Changes to a nanobody designed against competence protein EA

The starting design was a 125-residue nanobody (VHH) modelled against a mostly helical patch of competence protein EA from Zymobacter palmae. No experiments were involved: all structures and binding effects were computed predictions.

Target sequence, possibly one domain of the protein: MPMPRPIIALLLLLSFTLSAEAETPCAPSDTPTEQRVIDANHASADDLQTLKGLGPRKAAAIVAERQQHGTFIDARDLTRVKGIGQRLADALGQRLSFHRP

Starting binder: EVQLQASGGGFVQPGGSLRLSCAASGYTLSRQDVGWFRQAPGKEREFVSAIEGGGGGSTYYADSVKGRFTISRDNSKNTVYLQMNSLRAEDTATYYCAPAVKVKGAFIDVGDDYWGQGTQVTVSS

The predicted pose of the binder on its target:
Amino acid sequence: MPMPRPIIALLLLLSFTLSAEAETPCAPSDTPTEQRVIDANHASADDLQTLKGLGPRKAAAIVAERQQHGTFIDARDLTRVKGIGQRLADALGQRLSFHRP
Amino acid sequence: EVQLQASGGGFVQPGGSLRLSCAASGYTLSRQDVGWFRQAPGKEREFVSAIEGGGGGSTYYADSVKGRFTISRDNSKNTVYLQMNSLRAEDTATYYCAPAVKVKGAFIDVGDDYWGQGTQVTVSS
């Protein structure tokens, strides 16, 4: 019982190799996942002041506290800064990272 | 809870000198940006001088005291000093030291909760 082989011609679609497609982009923007999250452990007081709820004094207090007693572990740790209570620390935590050296 | 304590004030004649000390207990000042501020009766508190923490230790002075006052740090004594020379009557004030951080080109203290007692400097003939 001979079996016909009808599908031999389809293999010839030589995929035109699109050789001009390699894009190693030197993209100038590497946006972080949380979109410009400010690092509480390294940011300047000027950068910290851009956050809602942080005026000049509280931004300076964050910098002074990390100089005084070391880096912050997380948003909750911000409460060791005088003038930053739990409510404000929680709100700030949405915009801050806490990178360690 | 921890405050910087200013000391070394006193009465001095115009042209005289004093050295103020700013000492902390409970933490190490070597990484702390520290500022001197003064307040005369009936006037607002004003910036006098600051020294940045860390190895660079950059120093800053108000225009009214440049060339007369020198801020320094002695990490072995955990103390910041303000050497005041060529004192004038207008230097009469209570002097405070506090953590002070540069914001938008100006040094600000970090709030009243960090201030200790001041030290009185009185310059009169």
């Amino acid at each position: 019982m001979p079996m016909p082989r009808p599908i031999i011609a389809l293999l010839l679609l030589l995929s035109f190799t699109l050789s001009a497609e390699a894009e190693t982009p030197c993209a100038p923007s590497d946006t972080p996942t949380e979109q410009r999250v400010i690092d509480a452990n390294h940011a300047s007081a000027d950068d910290l002041q851009t956050l809602k709820g942080l005026g000049p004094r509280k931004a300076a207090a964050i910098v002074a506290e990390r100089q005084q007693h070391g880096t912050f572990i997380d948003a909750r740790d911000l409460t060791r800064v005088k003038g930053i209570g739990q409510r404000l620390a929680d709100a700030l935590g949405q915009r801050l990272s806490f990178h360690r050296p | 809870e921890v405050q910087l304590q200013a000391s070394g004030g006193g009465f001095v004649q115009p042209g005289g000198s004093l050295r103020l000390s700013c000492a902390a207990s409970g933490y190490t000042l070597s990484r702390q940006d520290v500022g001197w501020f003064r307040q005369a009766p009936g006037k607002e508190r004003e910036f006098v001088s600051a020294i940045e923490g860390g190895g660079g230790g950059s120093t800053y002075y108000a225009d009214s005291v440049k060339g007369r006052f020198t801020i320094s740090r002695d990490n072995s004594k955990n103390t910041v000093y303000l050497q005041m020379n060529s004192l004038r009557a207008e230097d009469t004030a209570t002097y405070y030291c506090a953590p002070a951080v540069k914001v938008k080109g100006a040094f600000i203290d970090v709030g009243d909760d960090y201030w200790g007692q001041g030290t009185q400097v009185t310059v009169s003939s």

Numbering ran sequentially along each chain, with no antibody scheme. In the binder's CDR3 loop, V101, I108 and V110 covered a largely nonpolar surface formed by target P56, R57, A60, A61, V63 and A64. Binder K104 made a backbone hydrogen bond to target D46, and binder D113 lay against target K82. In CDR1, binder Q32 and D33 hydrogen-bonded to target Q67, while binder Y27 rested on target Q68. Each mutant was built on the best design so far, called the template.

Judged against the starting design, Y27F conferred improved predicted binding. The ring still rested on target Q68 without its hydroxyl, and new contacts appeared between binder V101 and target A64 and between binder K104 and target Q49. The gain may have come from the interface settling more closely. This mutant became the template.

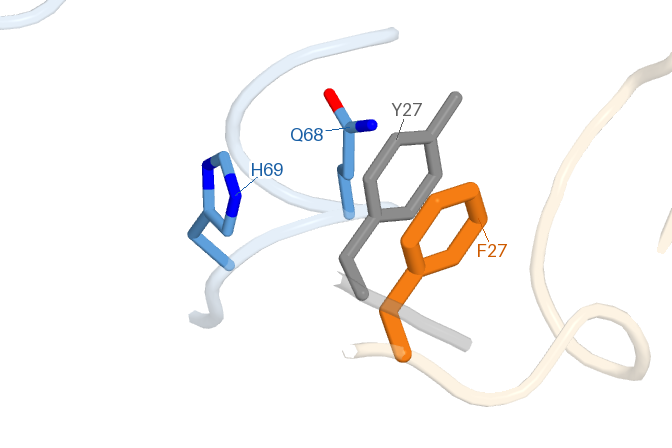
Y27F beside target Q68 and H69, with the old side chain gray, the new one orange and target residues blue. Throughout, dashed lines are the polar contacts of just the one model drawn; the text counts only contacts that most of the models share.

V103F was expected to lower affinity sharply. The valine had leaned on target P56, whereas the mutant could not be placed reliably. The larger ring may have been hard to accommodate in this template.

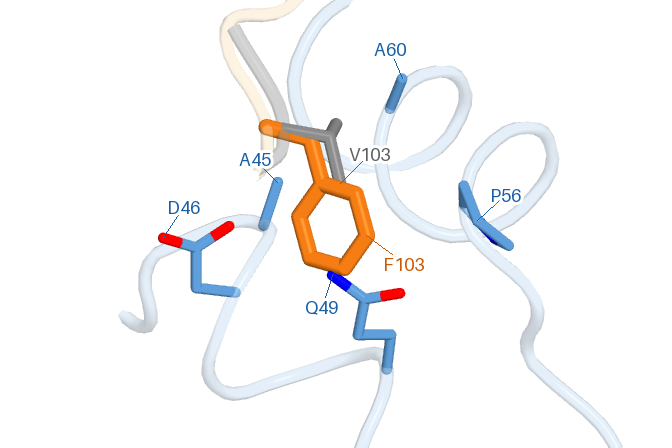
V103F laid onto the earlier pose, near target A45, D46, Q49 and P56.

With Q32L, interaction with the target was predicted to be strongly disfavoured. Leucine cannot supply the side-chain hydrogen bond that glutamine made to target Q67, a plausible cost, though no dependable complex emerged to confirm it.

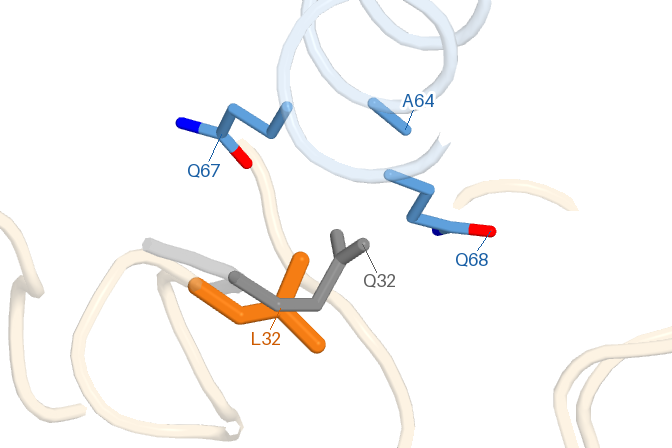
Q32L near target A64, Q67 and Q68.

The binder carrying V110P fell far below the template in predicted binding. Valine had covered target A60, A61 and A64; with proline, the binder's placement became uncertain. Proline restricts the backbone and may have disturbed this version of the loop.

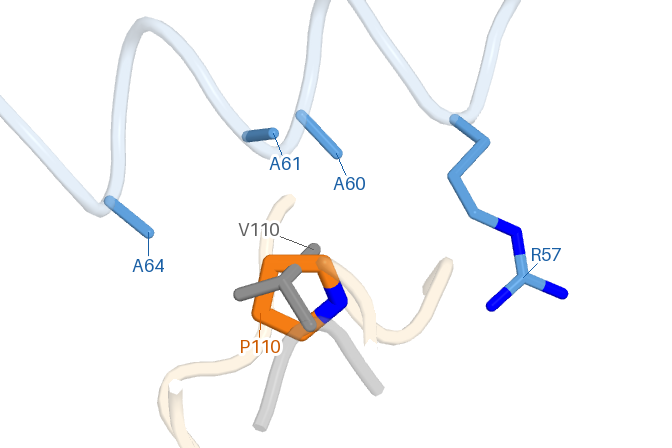
V110P near target R57, A60, A61 and A64.

Relative to the template, Q32N/D33E/D113N greatly diminished predicted binding. It altered the reach of both hydrogen-bond partners of target Q67 and removed the charge behind the template's salt bridge from binder D113 to target K82. No reliable arrangement was found, and the three effects could not be separated.

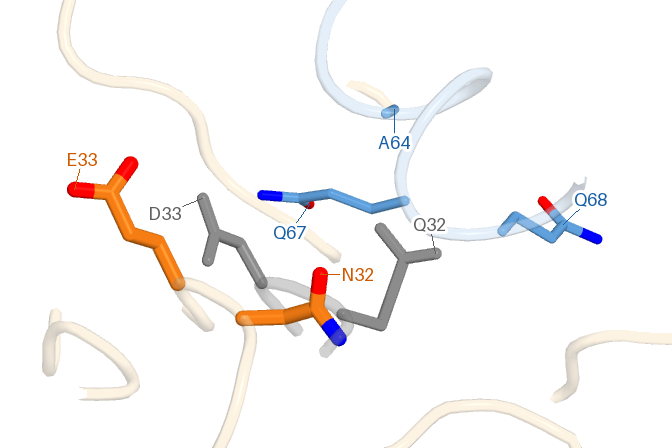
Q32N and D33E near target A64, Q67 and Q68.

D33T was expected to lower affinity. Aspartate had held target Q67 through packing and hydrogen bonds, including a backbone bond, but threonine only grazed it. Binder K104 also lost contact with target Q49. A small polar side chain was apparently not enough here.

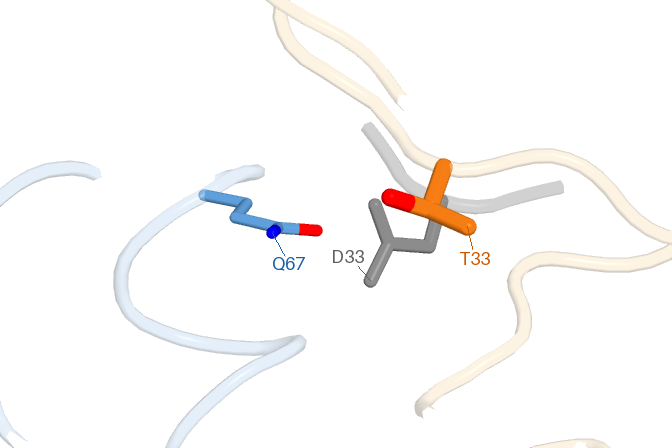
D33T beside target Q67.

Under Y114E, the predicted interaction was essentially unaffected. Tyrosine had no consistent partner, and glutamate formed a salt bridge with target K82. Binder D113, however, lost its bridge to that lysine, so one ion pair seemed simply to replace another. The change was not kept.

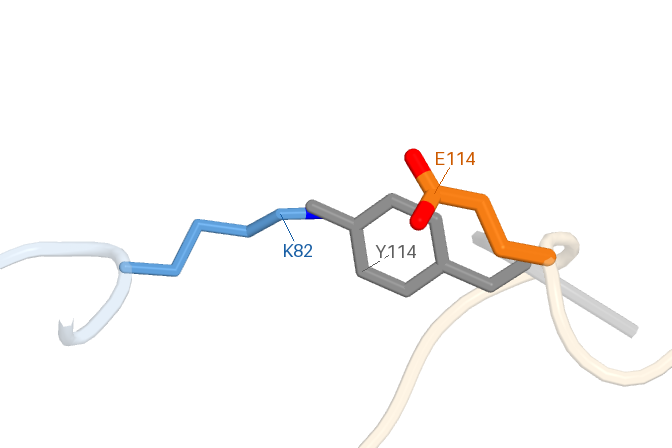
Y114E beside target K82.

The Q32W mutant underperformed the template by a wide margin in predicted binding. A bulky ring replaced the amide bonded to target Q67, and the binder found no convincing position. Crowding or loss of that bond could have been responsible.

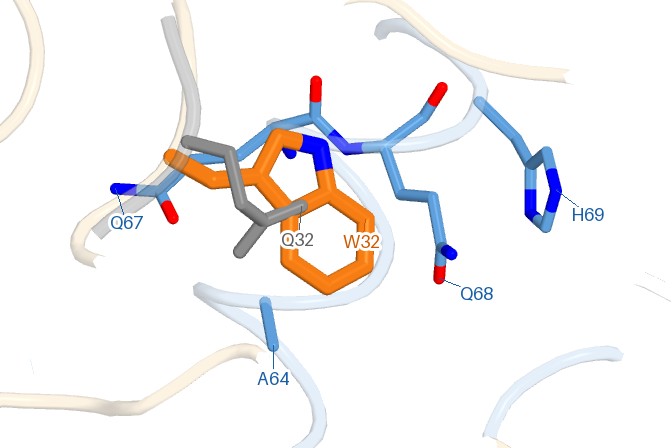
Q32W laid onto the earlier pose, near target A64, Q67, Q68 and H69.

Compared with the template, D33Y gave much weaker predicted binding. Its contacts could not be assigned with confidence. As with threonine, the likely problem was losing aspartate's close fit to target Q67, here perhaps compounded by bulk.

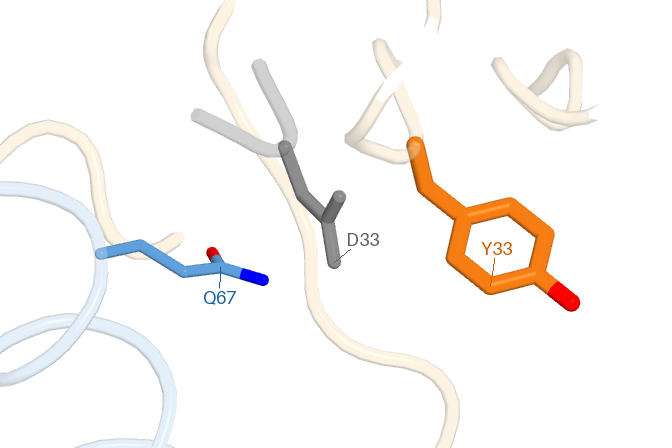
D33Y beside target Q67.

I108Q was expected to reduce affinity severely. Isoleucine had lain across target P56, R57 and A60, and the mutant yielded no trustworthy complex. A polar amide probably suited this surface poorly, since burying one is costly without hydrogen-bond partners.

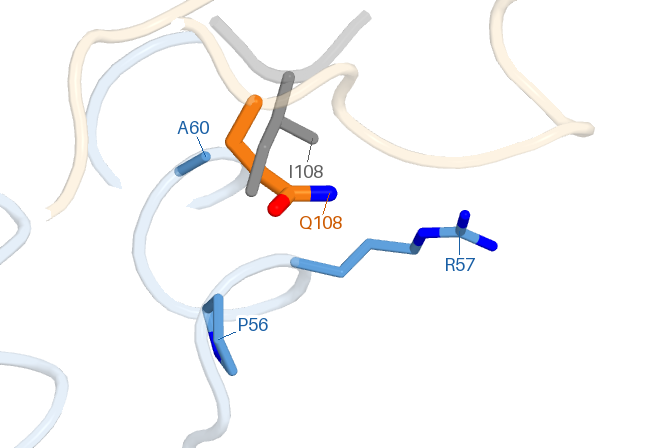
I108Q near target P56, R57 and A60.

With P99I, the modelled interaction was disfavoured. Proline had only brushed target A64, and isoleucine made similarly faint contact with target A64, Q67 and Q68. Binder Y114 gained packing on target A61 and A64 and a hydrogen bond to target E65, but binder D33 lost its hold on target Q67. That loss appeared to outweigh the gains.

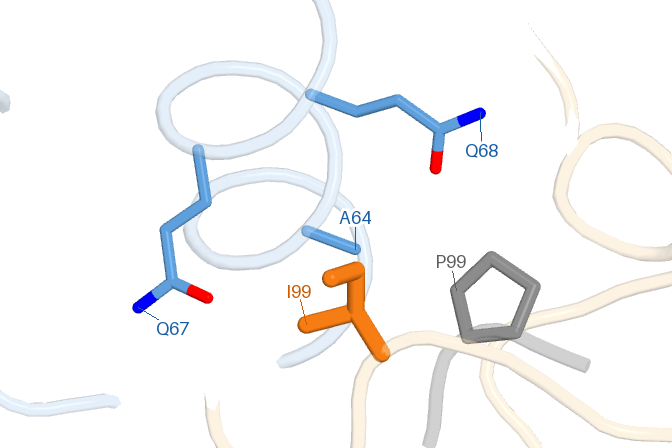
P99I near target A64, Q67 and Q68.

The binder carrying I108M trailed the template in predicted binding. Methionine kept the contacts with target P56 and R57 but not A60, and binder K104 came away from target Q49. Taken with the glutamine result, this suggested that isoleucine's branched shape mattered as well as its hydrophobicity.

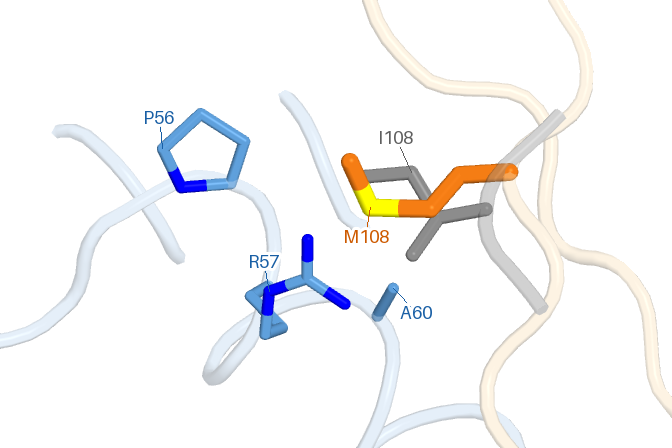
I108M near target P56, R57 and A60.

Judged against the template, P99K conferred greatly diminished predicted binding. Proline's light contact with target A64 did little to explain this, and the mutant could not be positioned reliably. Both replacements at this site may have disturbed a loop shape that proline supported.

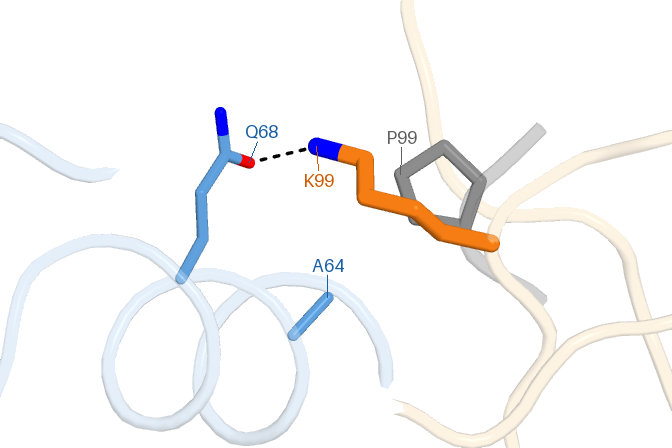
P99K near target A64 and Q68.

F27E was expected to lower affinity steeply. The ring resting on target Q68 gave way to a charged side chain, and the binding arrangement became uncertain. Glutamate presumably could not stand in for that broad packing surface.

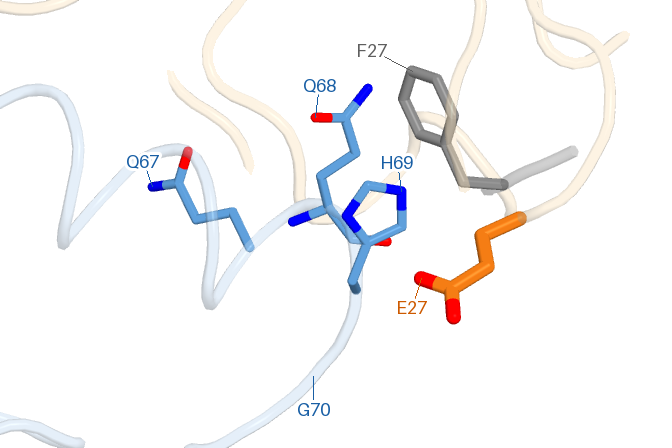
F27E laid onto the earlier pose, near target Q67, Q68, H69 and G70.

Under Q32L/V103F/V110P, the interaction was predicted to be heavily disfavoured. The original residues had bonded to target Q67 and covered target P56, A60, A61 and A64, while the mutant had no well-defined placement. Each change had scored poorly alone, and combining them brought no rescue.

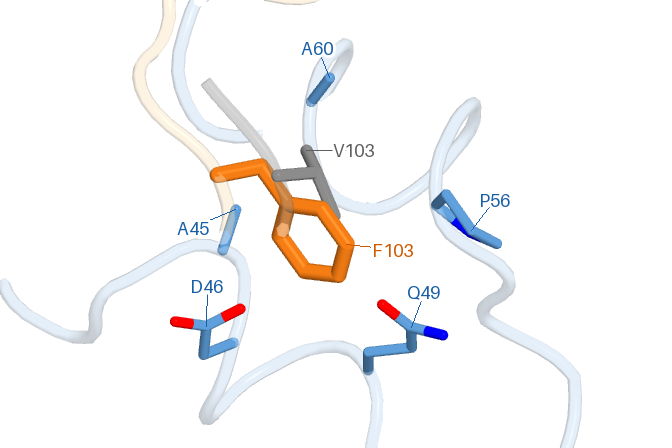
V103F from the triple mutant, near target A45, D46, Q49 and P56.

The F27P mutant underperformed the template in predicted binding. Proline made no lasting contact where the ring had met target Q68, and binder Q32 and D33 lost their hydrogen bonds to target Q67, suggesting a disturbed CDR1. New packing by binder P99 on target A64 and Q68, and by binder Y114 on target A64, did not compensate. The template still carried only Y27F.

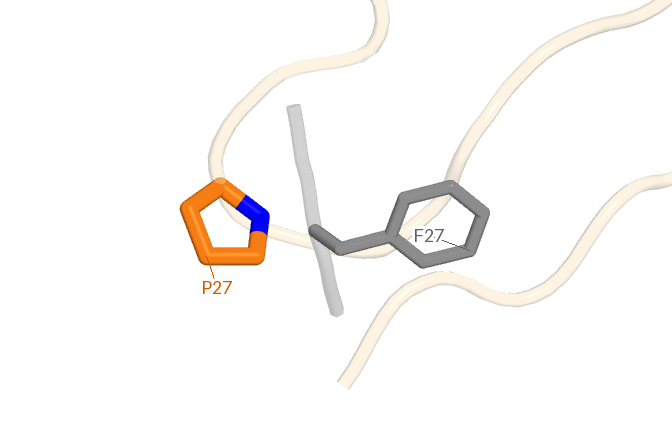
F27P with the old binder laid onto the new pose and no target residue close enough to draw.

Against that template, Q32L/D109Y/V110P conferred improved predicted binding. Binder L32 exchanged glutamine's hydrogen bond for packing on target Q67 and Q68. Binder Y109 lay against target R57 and made a backbone hydrogen bond to it, where aspartate had hardly reached it. Binder P110 covered target A60 and A61. Target A64 lost its packing with binder positions 101 and 110 but gained binder P99, while binder V103 and K104 loosened from target P56 and Q49, respectively.

Because Q32L and V110P had each been harmful alone, their effects appeared to depend on context. A tyrosine against arginine may have steadied the loop, but D109Y was never tested alone and could not take sole credit. All three changes entered the template.

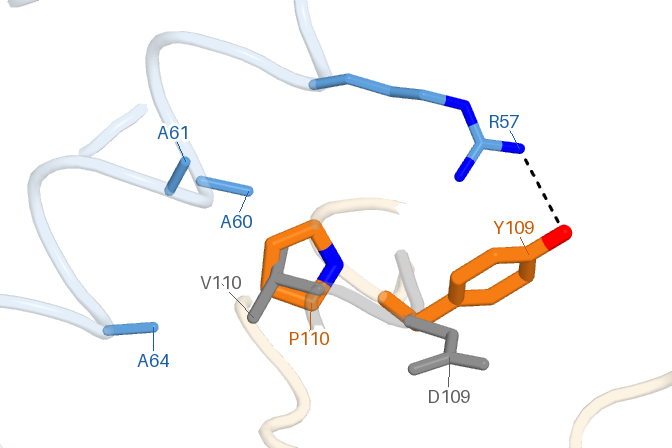
V110P and D109Y near target R57, A60, A61 and A64.

V103F in the new template was expected to raise affinity. Valine only skimmed target A45, D46, Q49 and P56, whereas phenylalanine packed against them. The same change had been strongly unfavourable earlier, so the intervening changes may have left room that the ring could now fill. It was kept.

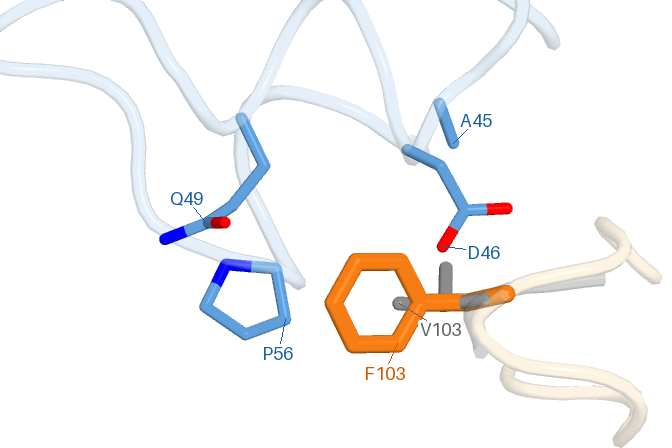
V103F beside target A45, D46, Q49 and P56.

The best design overall carried Y27F/Q32L/V103F/D109Y/V110P: EVQLQASGGGFVQPGGSLRLSCAASGFTLSRLDVGWFRQAPGKEREFVSAIEGGGGGSTYYADSVKGRFTISRDNSKNTVYLQMNSLRAEDTATYYCAPAVKFKGAFIYPGDDYWGQGTQVTVSS

Its predicted binding was far better than that of the starting design, although confidence in the modelled interface was only moderate.

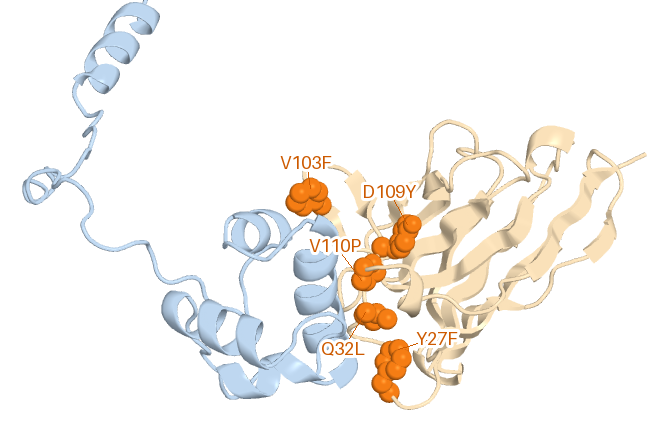
The final complex, with the target pale blue, the binder pale orange and side chains that differ from the start as orange spheres.

For this target, the predictions favoured close nonpolar packing from CDR3 together with a polar anchor in CDR1. The anchor was binder D33 on target Q67, supported by phenylalanine at binder position 27 against target Q68. In CDR3, binder V101 and the branched I108 covered target P56, A60 and V63, and proline was preferred at binder position 99. Binder L32, Y109 and P110 were favoured as a set, meeting target Q67 and Q68, R57, and A60 and A61, respectively. Only with that set was phenylalanine favoured at binder position 103, against target A45, D46, Q49 and P56.

The predictions argued against replacing binder D33 or P99, removing the ring at binder position 27, putting tryptophan at 32, or using a polar or unbranched side chain at 108. A second acidic residue near target K82 added nothing, and new contacts elsewhere did not make up for losing the hydrogen bonds between binder D33 and target Q67.